Engineer: What is the target here? All I have is a name, a DUF1566 domain-containing protein from Trinickia soli, and a sequence that may be only one of its domains.
Target sequence: MKQIPPLAEGEIYLGGFVNANGDVSHTILLPGDNDAATWQEQVDWAKSIGGDLPTRAELVIAYEQHRDQFQQTAYWSNTPDTDSGYSGWAWYQDFYYGRQGSHPQGYRFRARAVRRLSI
The binder is a nanobody of 124 residues, numbered straight along its chain rather than by an antibody scheme.
Starting binder sequence: QVQLQESGGGLVQAGGSLRLSCATSTHVLSTYNMAWFRQAPGKEREFVAVLYSDTGGADYANSVKNRFTISRDNAKNTVYLQMNSLKPEDTAVYYCAAYKLDLRSNTGGPEFNWGQGTQVTVSS
Where does it sit?

Analyst: On a surface rich in aromatic residues, built from strands and the loops beside them. In the starting model, binder framework residues Phe37, Glu46 and Phe47 cover target Gly85, Tyr86 and Trp89. CDR2 lies over target Pro104, Gly106 and Tyr107, and CDR3 reaches target Tyr92, Asp94, His103 and Phe109. Structures and outcomes alike are computed, not measured: each effect comes from comparing how a structure prediction model scores the interfaces.

Engineer: Start in CDR3 with Leu103→Phe/Phe112→Val. Leu103 packs against target Thr73, Ala74 and Asp94, while Phe112 only grazes target Tyr86 and Trp89. True or false: relative to the running best, which is still the starting design, this pair would favor binding to the target.

Analyst: False; it is predicted to disfavor binding, so the starting design stays. Phe103 keeps Ala74 and Asp94 but loses Thr73, Val112 has no steady target contact, and binder Val50 lets go of target Pro104. Val112 is smaller and lacks the ring, which may matter, but the pair can't be separated.

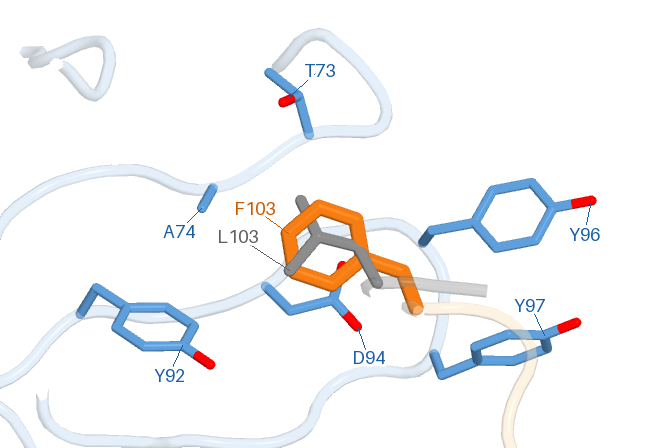
Binder Leu103→Phe, with the old side chain in gray, the new one in orange and target residues including Thr73, Ala74 and Asp94 in blue. The close-ups each come from a single predicted structure, whose polar contacts are dashed; the discussion ignores those that don't recur across predictions.

Engineer: Next is Asn106→Tyr, also in CDR3. Asn106 makes only light contact with target Tyr97 and Arg99. Does the substitution reduce the binder's affinity for the target?

Analyst: No, predicted affinity stays about where it was, and the running best is unchanged. Tyr106 still makes only light contact, now with Arg99 alone. The larger ring apparently finds little to rest on.

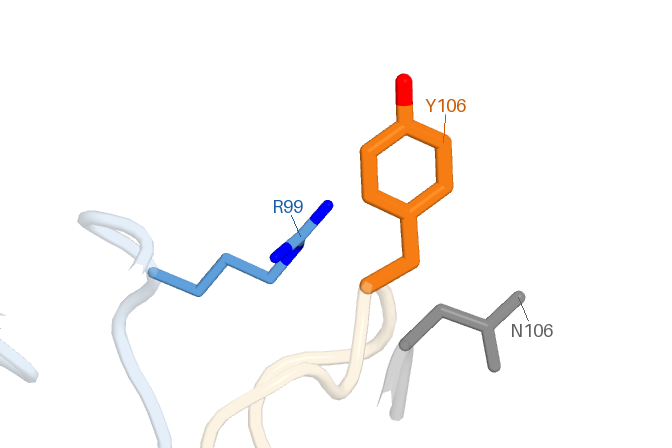
Binder Asn106→Tyr beside target Arg99, with the old binder laid onto the new pose.

Engineer: Now Leu103→Tyr/Arg104→Lys. Leu103 has the contacts already described; Arg104 packs against target Tyr96, and its backbone hydrogen-bonds to target Tyr97. Does the binder bind the target better with this pair?

Analyst: No, about the same by prediction, so it isn't carried forward. Tyr103 holds Thr73, Ala74 and Asp94, while Lys104 keeps only slight contact with Tyr96 and Tyr97. Tyrosine is probably large and nonpolar enough to fill leucine's place.

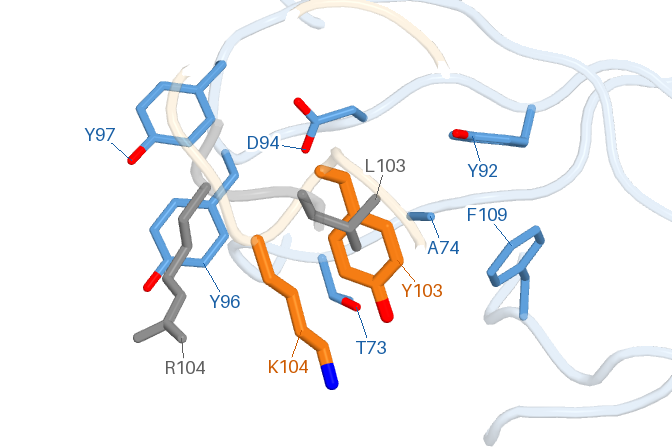
Binder Leu103→Tyr and Arg104→Lys, near target Thr73, Ala74, Asp94, Tyr96 and Tyr97.

Engineer: Thr107→Val is a small change in CDR3, where Thr107 just brushes target Arg99. True or false: it would favor binding relative to the running best.

Analyst: False; predicted binding is essentially unaffected, and the starting design remains the reference. Val107 brushes Arg99 just as the threonine did. The two side chains are close in size, so little changes.

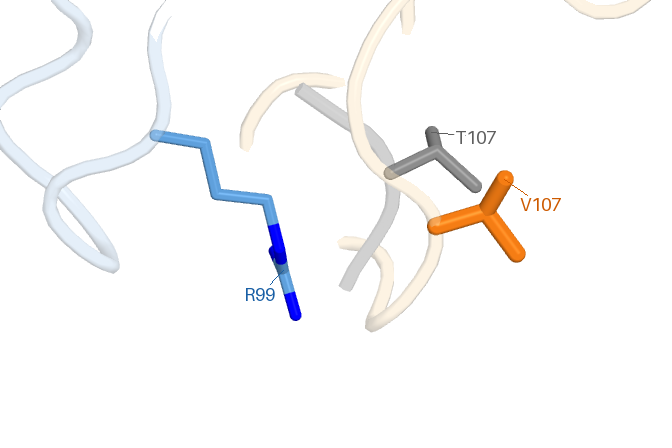
Binder Thr107→Val beside target Arg99.

Engineer: One residue along, Gly108→Gln puts a side chain where there was none. Gly108 has only faint contact with target Arg99. Does that reduce affinity?

Analyst: No, the prediction leaves it as is, and the running best doesn't move. Gln108 packs on target Trp91 and shares a backbone-to-backbone hydrogen bond with target Ser102. The contacts don't explain why these additions bring no gain.

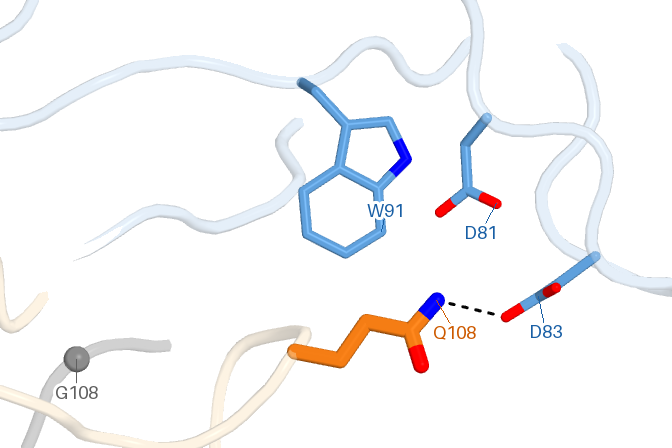
Binder Gly108→Gln near target Asp81, Asp83 and Trp91, with the old binder laid onto the new pose.

Engineer: Back to the first pair of positions, with Leu103→Pro/Phe112→Ile. The old contacts are Thr73, Ala74 and Asp94 for Leu103, and a light touch on Tyr86 and Trp89 for Phe112. Does the binder bind better with both?

Analyst: No, far worse in the prediction, so the variant is dropped. Ile112 does pack on Tyr86 and Trp89, but Pro103 has only weak contact with Asp94, Tyr97 and Arg99, and binder Arg104 loses Tyr96. Proline's rigid backbone probably suits this stretch of the loop poorly, though the pair leaves that unproven.

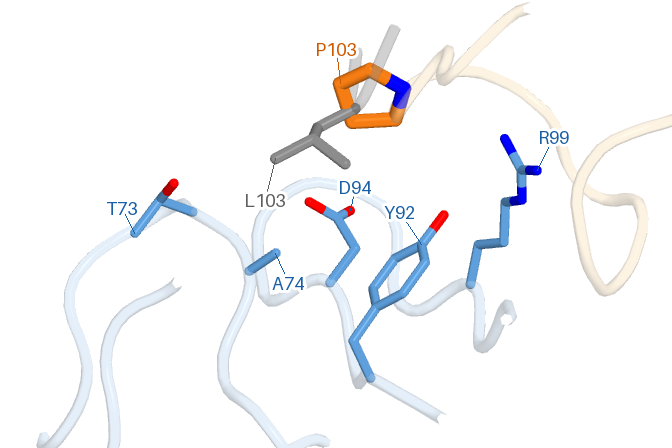
Binder Leu103→Pro, with target Thr73, Ala74, Tyr92, Asp94 and Arg99 in blue.

Engineer: The same two positions again, as Leu103→Tyr/Phe112→Tyr, replacing the same contacts. True or false: this would favor binding.

Analyst: False; it is predicted to disfavor binding strongly, and the starting design stays. The model doesn't settle on a placement for either tyrosine, so there are no new contacts to interpret. Tyr103 was tolerated alongside Lys104, which casts suspicion on Tyr112 and its added polar hydroxyl, but doesn't settle the matter.

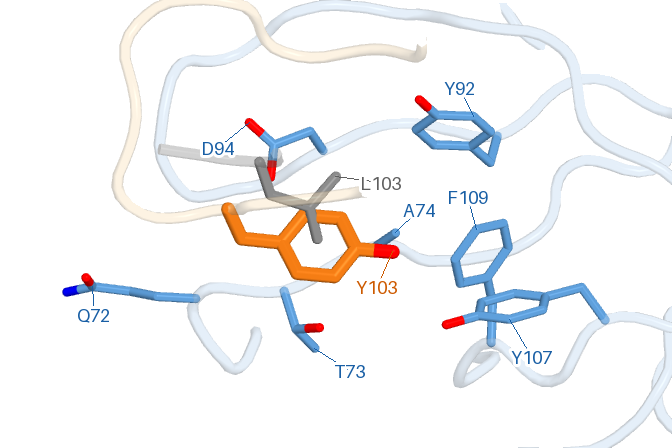
Binder Leu103→Tyr, near target residues including Thr73, Ala74, Tyr92 and Asp94.

Engineer: Moving to CDR2, Tyr52→Ile. Tyr52 packs against target His103 and Tyr107. Does the substitution reduce affinity?

Analyst: Yes, predicted affinity falls, and the running best holds. Ile52 keeps Tyr107 but loses His103. Binder Asp54 also loses its hydrogen bond and packing with Tyr107, while binder Asp59 gains a hydrogen bond to the backbone of target Gln105. Losing a flat aromatic ring beside His103 and Tyr107 is a likely cause.

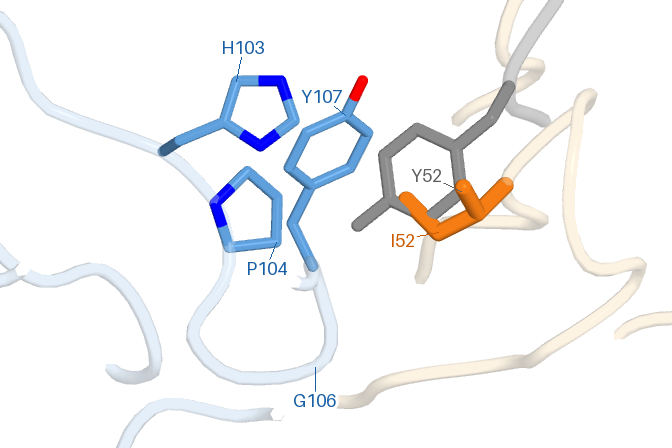
Binder Tyr52→Ile, near target His103, Pro104, Gly106 and Tyr107.

Engineer: Leu101→Pro/Asn106→Leu returns to CDR3. Leu101 packs against target Tyr92, His103, Tyr107 and Phe109; Asn106 has its light contact with Tyr97 and Arg99. Does the binder bind better?

Analyst: No, it is predicted to bind far worse, so nothing is carried forward. Neither new residue has a reliable modelled position. Proline may be too restrictive at 101, but the pair alone can't assign the loss.

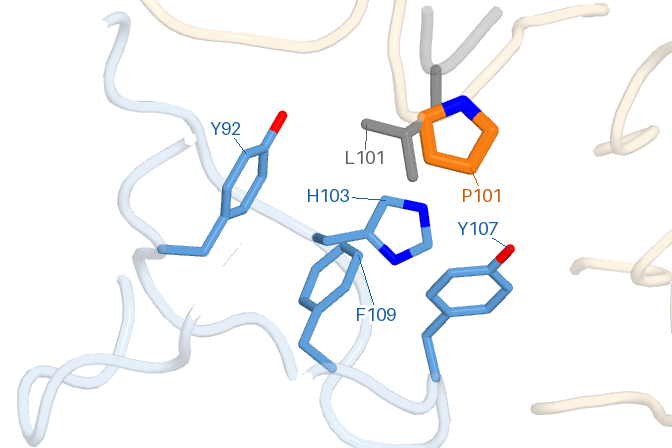
Binder Leu101→Pro, with target Tyr92, His103, Tyr107 and Phe109 in blue.

Engineer: Then a charged residue at the same place, Leu101→Arg/Arg104→Lys, giving up leucine's aromatic neighbors and Arg104's contacts with Tyr96 and Tyr97. True or false: it would favor binding.

Analyst: False; predicted binding is about unchanged, and the starting design is still the running best. Arg101 packs on Tyr92, His103 and Phe109, and its backbone hydrogen-bonds to Tyr92. Lys104 packs on Arg99. In exchange, binder Tyr99 loses its hydrogen bond to His103, and Leu103 loses Thr73 and Ala74. Arginine's long side chain can plausibly still cover the aromatic surface.

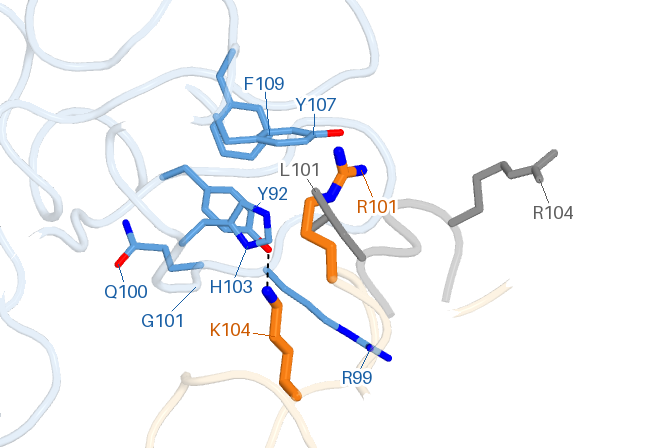
Binder Leu101→Arg and Arg104→Lys, near target residues including Tyr92, Arg99, His103 and Phe109.

Engineer: And Leu101→Gly on its own, which removes the side chain that meets those four residues? Does it reduce affinity?

Analyst: Yes, the predicted drop is large, and the substitution is discarded. The model gives Gly101 no dependable placement. With a single change there is no ambiguity about its source, and glycine has no side chain to cover the aromatic cluster.

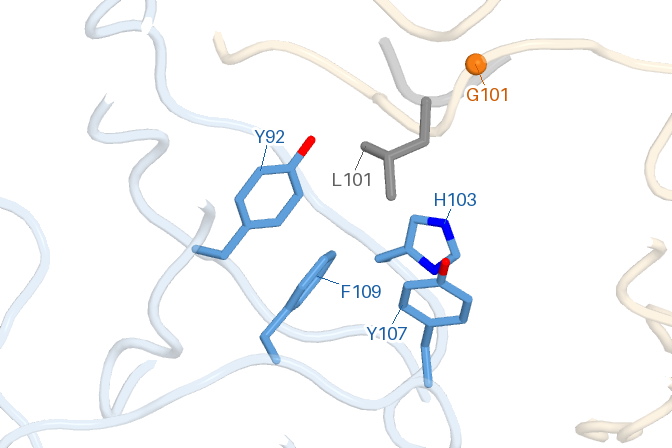
Binder Leu101→Gly, near target Tyr92, His103, Tyr107 and Phe109.

Engineer: Asp59→Glu/Tyr99→Thr spans two loops. Asp59, in CDR2, packs on target Gly106; Tyr99, in CDR3, packs on and hydrogen-bonds to target His103. Does the binder bind better?

Analyst: No, far worse by prediction, and the starting design stays. Neither replacement is placed with confidence. Threonine lacks tyrosine's ring, a plausible cost, but the glutamate's share is unknown.

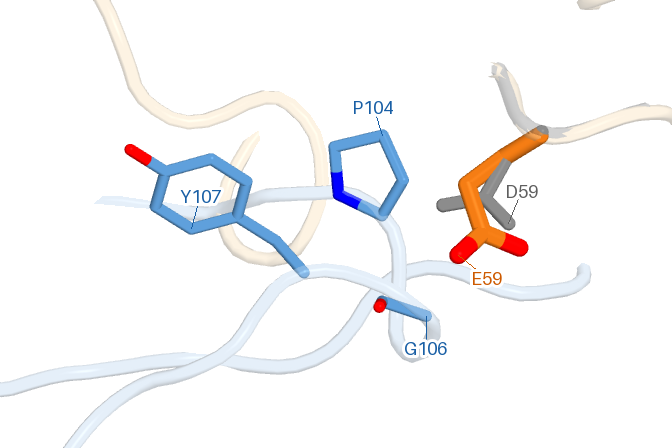
Binder Asp59→Glu, near target Pro104, Gly106 and Tyr107, with the variant laid onto the earlier design's pose.

Engineer: Position 52 again, now Tyr52→Phe, which only removes the hydroxyl. The tyrosine packs on His103 and Tyr107. True or false: this would favor binding.

Analyst: True; it is predicted to favor binding by a large margin, and this variant becomes the running best. Phe52 packs on His103, Pro104, Gly106 and Tyr107, and binder Arg104 now packs on Tyr97. The pocket seems to want an aromatic ring without the polar group.

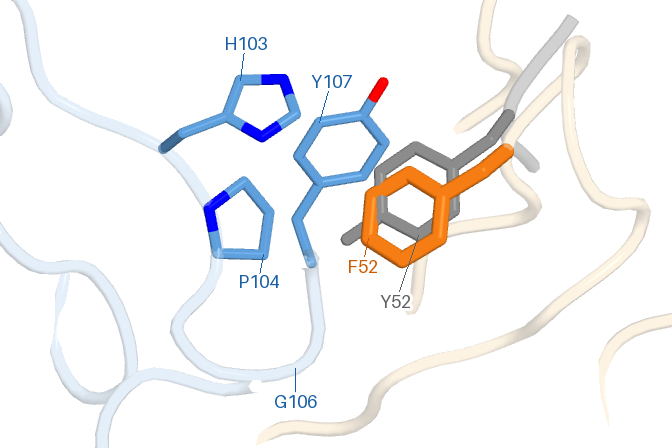
Binder Tyr52→Phe, near target His103, Pro104, Gly106 and Tyr107.

Engineer: With Phe52 in place, consider Val50→Met, also in CDR2. Val50 packs on target Pro104. Does it reduce affinity?

Analyst: Yes, it lowers predicted affinity, so the Phe52 design remains the running best. Met50 keeps Pro104 and adds Trp89, but Phe52 loses His103. The longer side chain may disturb its neighbor.

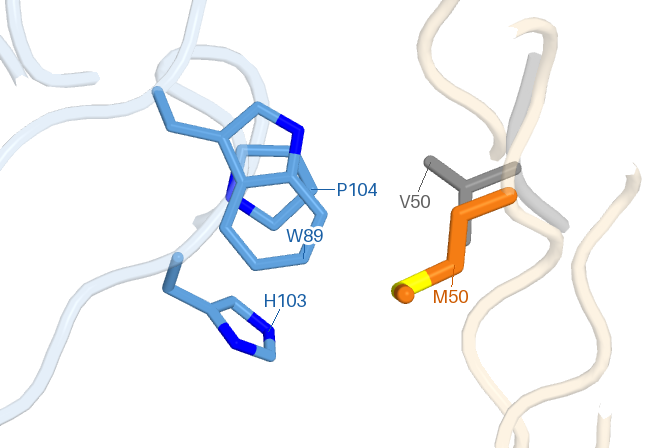
Binder Val50→Met, near target Trp89, His103 and Pro104.

Engineer: Tyr99→Leu/Pro110→Ile, both in CDR3. Tyr99 packs on and hydrogen-bonds to His103; Pro110 packs on Trp89. Does the binder bind better?

Analyst: No, much worse in the prediction, and the running best stands. Leu99 has no steady target contact. Ile110 packs on Trp89 and His103, but Phe52 loses His103 and Asp54 loses Tyr107. Leucine can't replace tyrosine's hydrogen bond, a likely part of the loss, though Ile110 may contribute.

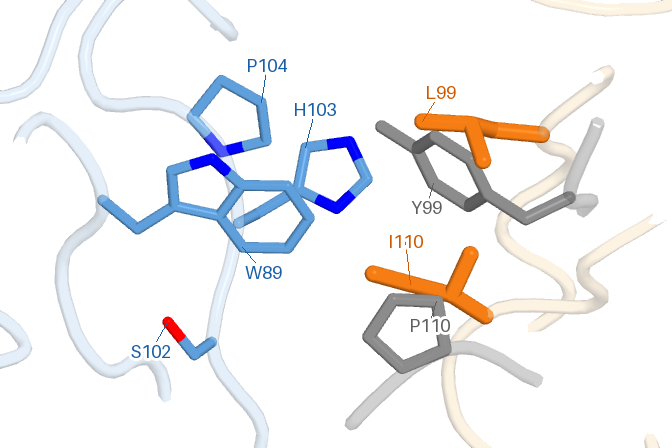
Binder Tyr99→Leu and Pro110→Ile, near target Trp89, Ser102, His103 and Pro104.

Engineer: Thr107→Ile/Gly109→Arg comes next. In the running best, Thr107 barely meets target Gln100, and Gly109 has no steady contact. True or false: the pair would favor binding.

Analyst: True; the prediction is a plain improvement, and both substitutions are carried forward with Phe52. Ile107 packs on Arg99. Arg109 forms salt bridges with target Asp81 and Asp83 and packs on Asp83 and Tyr86. Opposite charges offer a natural explanation, though Ile107's share isn't isolated.

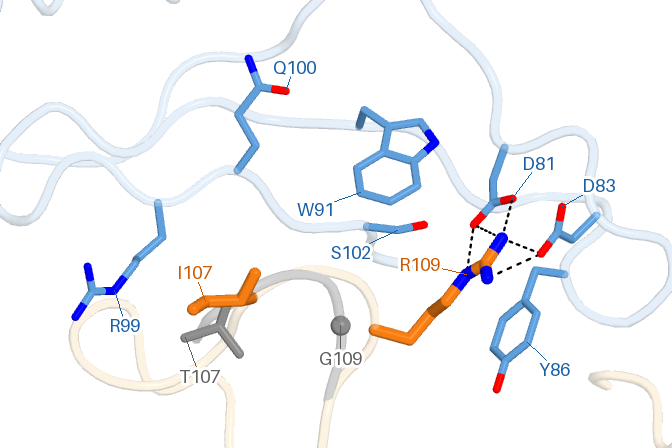
Binder Thr107→Ile and Gly109→Arg, near target residues including Asp81, Asp83, Tyr86 and Arg99.

Engineer: Would another arginine help? Take Val50→Tyr/Gly108→Arg. Val50 packs on Pro104, and Gly108 shares backbone-to-backbone hydrogen bonds with target Gln100 and Ser102. Does the pair reduce affinity?

Analyst: Yes, sharply, according to the prediction, and it is not kept. Tyr50 packs on Trp89 and Pro104 and hydrogen-bonds to Trp89. Arg108 packs on Trp91 and keeps the bond to Ser102, but sits near target Arg56, where like charges should repel. Binder Phe37, Glu46 and Phe47 also lose contacts with Tyr86 and Gly85. The two changes can't be told apart.

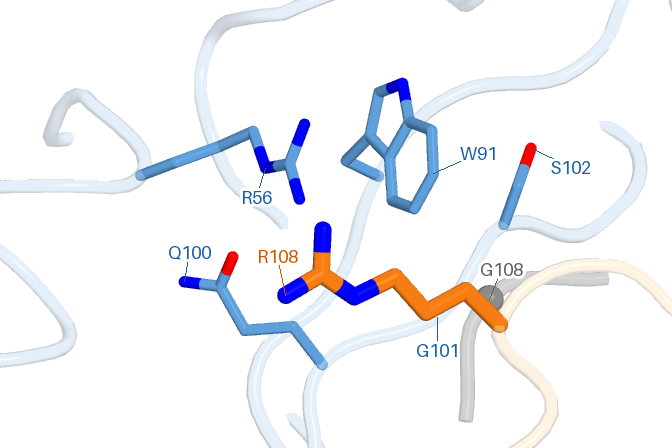
Binder Gly108→Arg, near target Arg56, Trp91, Gln100, Gly101 and Ser102.

Engineer: Last, Tyr99→Val alone, giving up the packing and hydrogen bond with His103. Does the binder bind better?

Analyst: No, far worse by prediction, so the running best stands. Val99 makes no steady target contact, and Leu101 loses Tyr92. Valine has neither the ring nor the hydrogen-bonding group, which probably explains the loss.

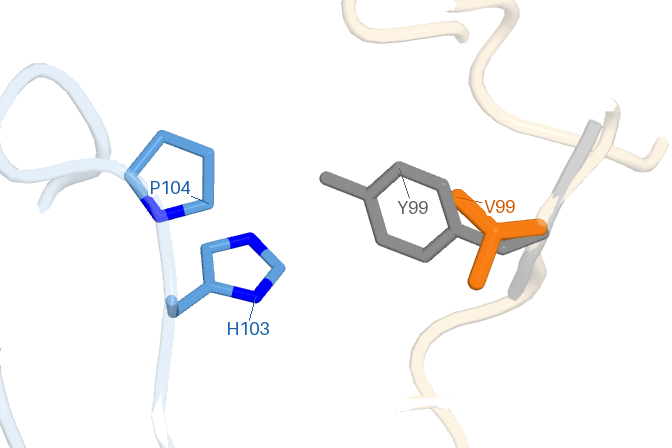
Binder Tyr99→Val, near target His103 and Pro104.

Engineer: So which design comes out on top?

Analyst: The one carrying Tyr52→Phe, Thr107→Ile and Gly109→Arg. It is predicted to bind far better than the starting design, with a confidently modelled interface, though whether it really binds is unknown.
Final binder sequence: QVQLQESGGGLVQAGGSLRLSCATSTHVLSTYNMAWFRQAPGKEREFVAVLFSDTGGADYANSVKNRFTISRDNAKNTVYLQMNSLKPEDTAVYYCAAYKLDLRSNIGRPEFNWGQGTQVTVSS

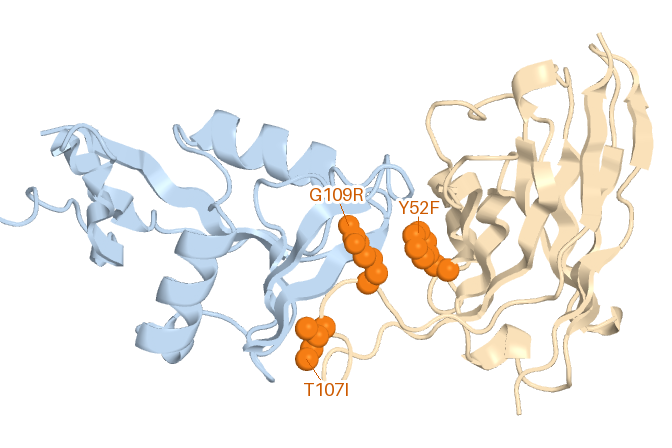
The whole final complex, with the target in pale blue, the binder in pale orange and the side chains that differ from the start as orange spheres.

Engineer: What does this target want from a binder?

Analyst: The predictions favor an aromatic, hydrophobic core with charge placed at its edge. At binder position 52, they favor phenylalanine against His103, Pro104, Gly106 and Tyr107; tyrosine ranks well below it, and isoleucine lower still. Position 99 favors tyrosine, which packs on and hydrogen-bonds to His103: valine alone is costly, and the variants with leucine or threonine fare badly too. Position 101 needs a side chain long enough to cover Tyr92, His103 and Phe109. Leucine serves, arginine is tolerated alongside Lys104, and glycine fails.

Engineer: And the rest?

Analyst: Keep valine at 50, since methionine is worse and tyrosine appears only in a failed pair. Keep phenylalanine at 112, because every pair that replaces it loses, though none isolates it. Position 103 accepts leucine, or tyrosine alongside Lys104; proline there is a risk. Arginine at 109 suits acidic Asp81 and Asp83, with Ile107 as its untested partner. Avoid assuming that positive charge helps everywhere: at 108, arginine lies close to Arg56, and its pair does poorly. Positions 106 and 108 offer little on their own, as Tyr106 and Gln108 change almost nothing.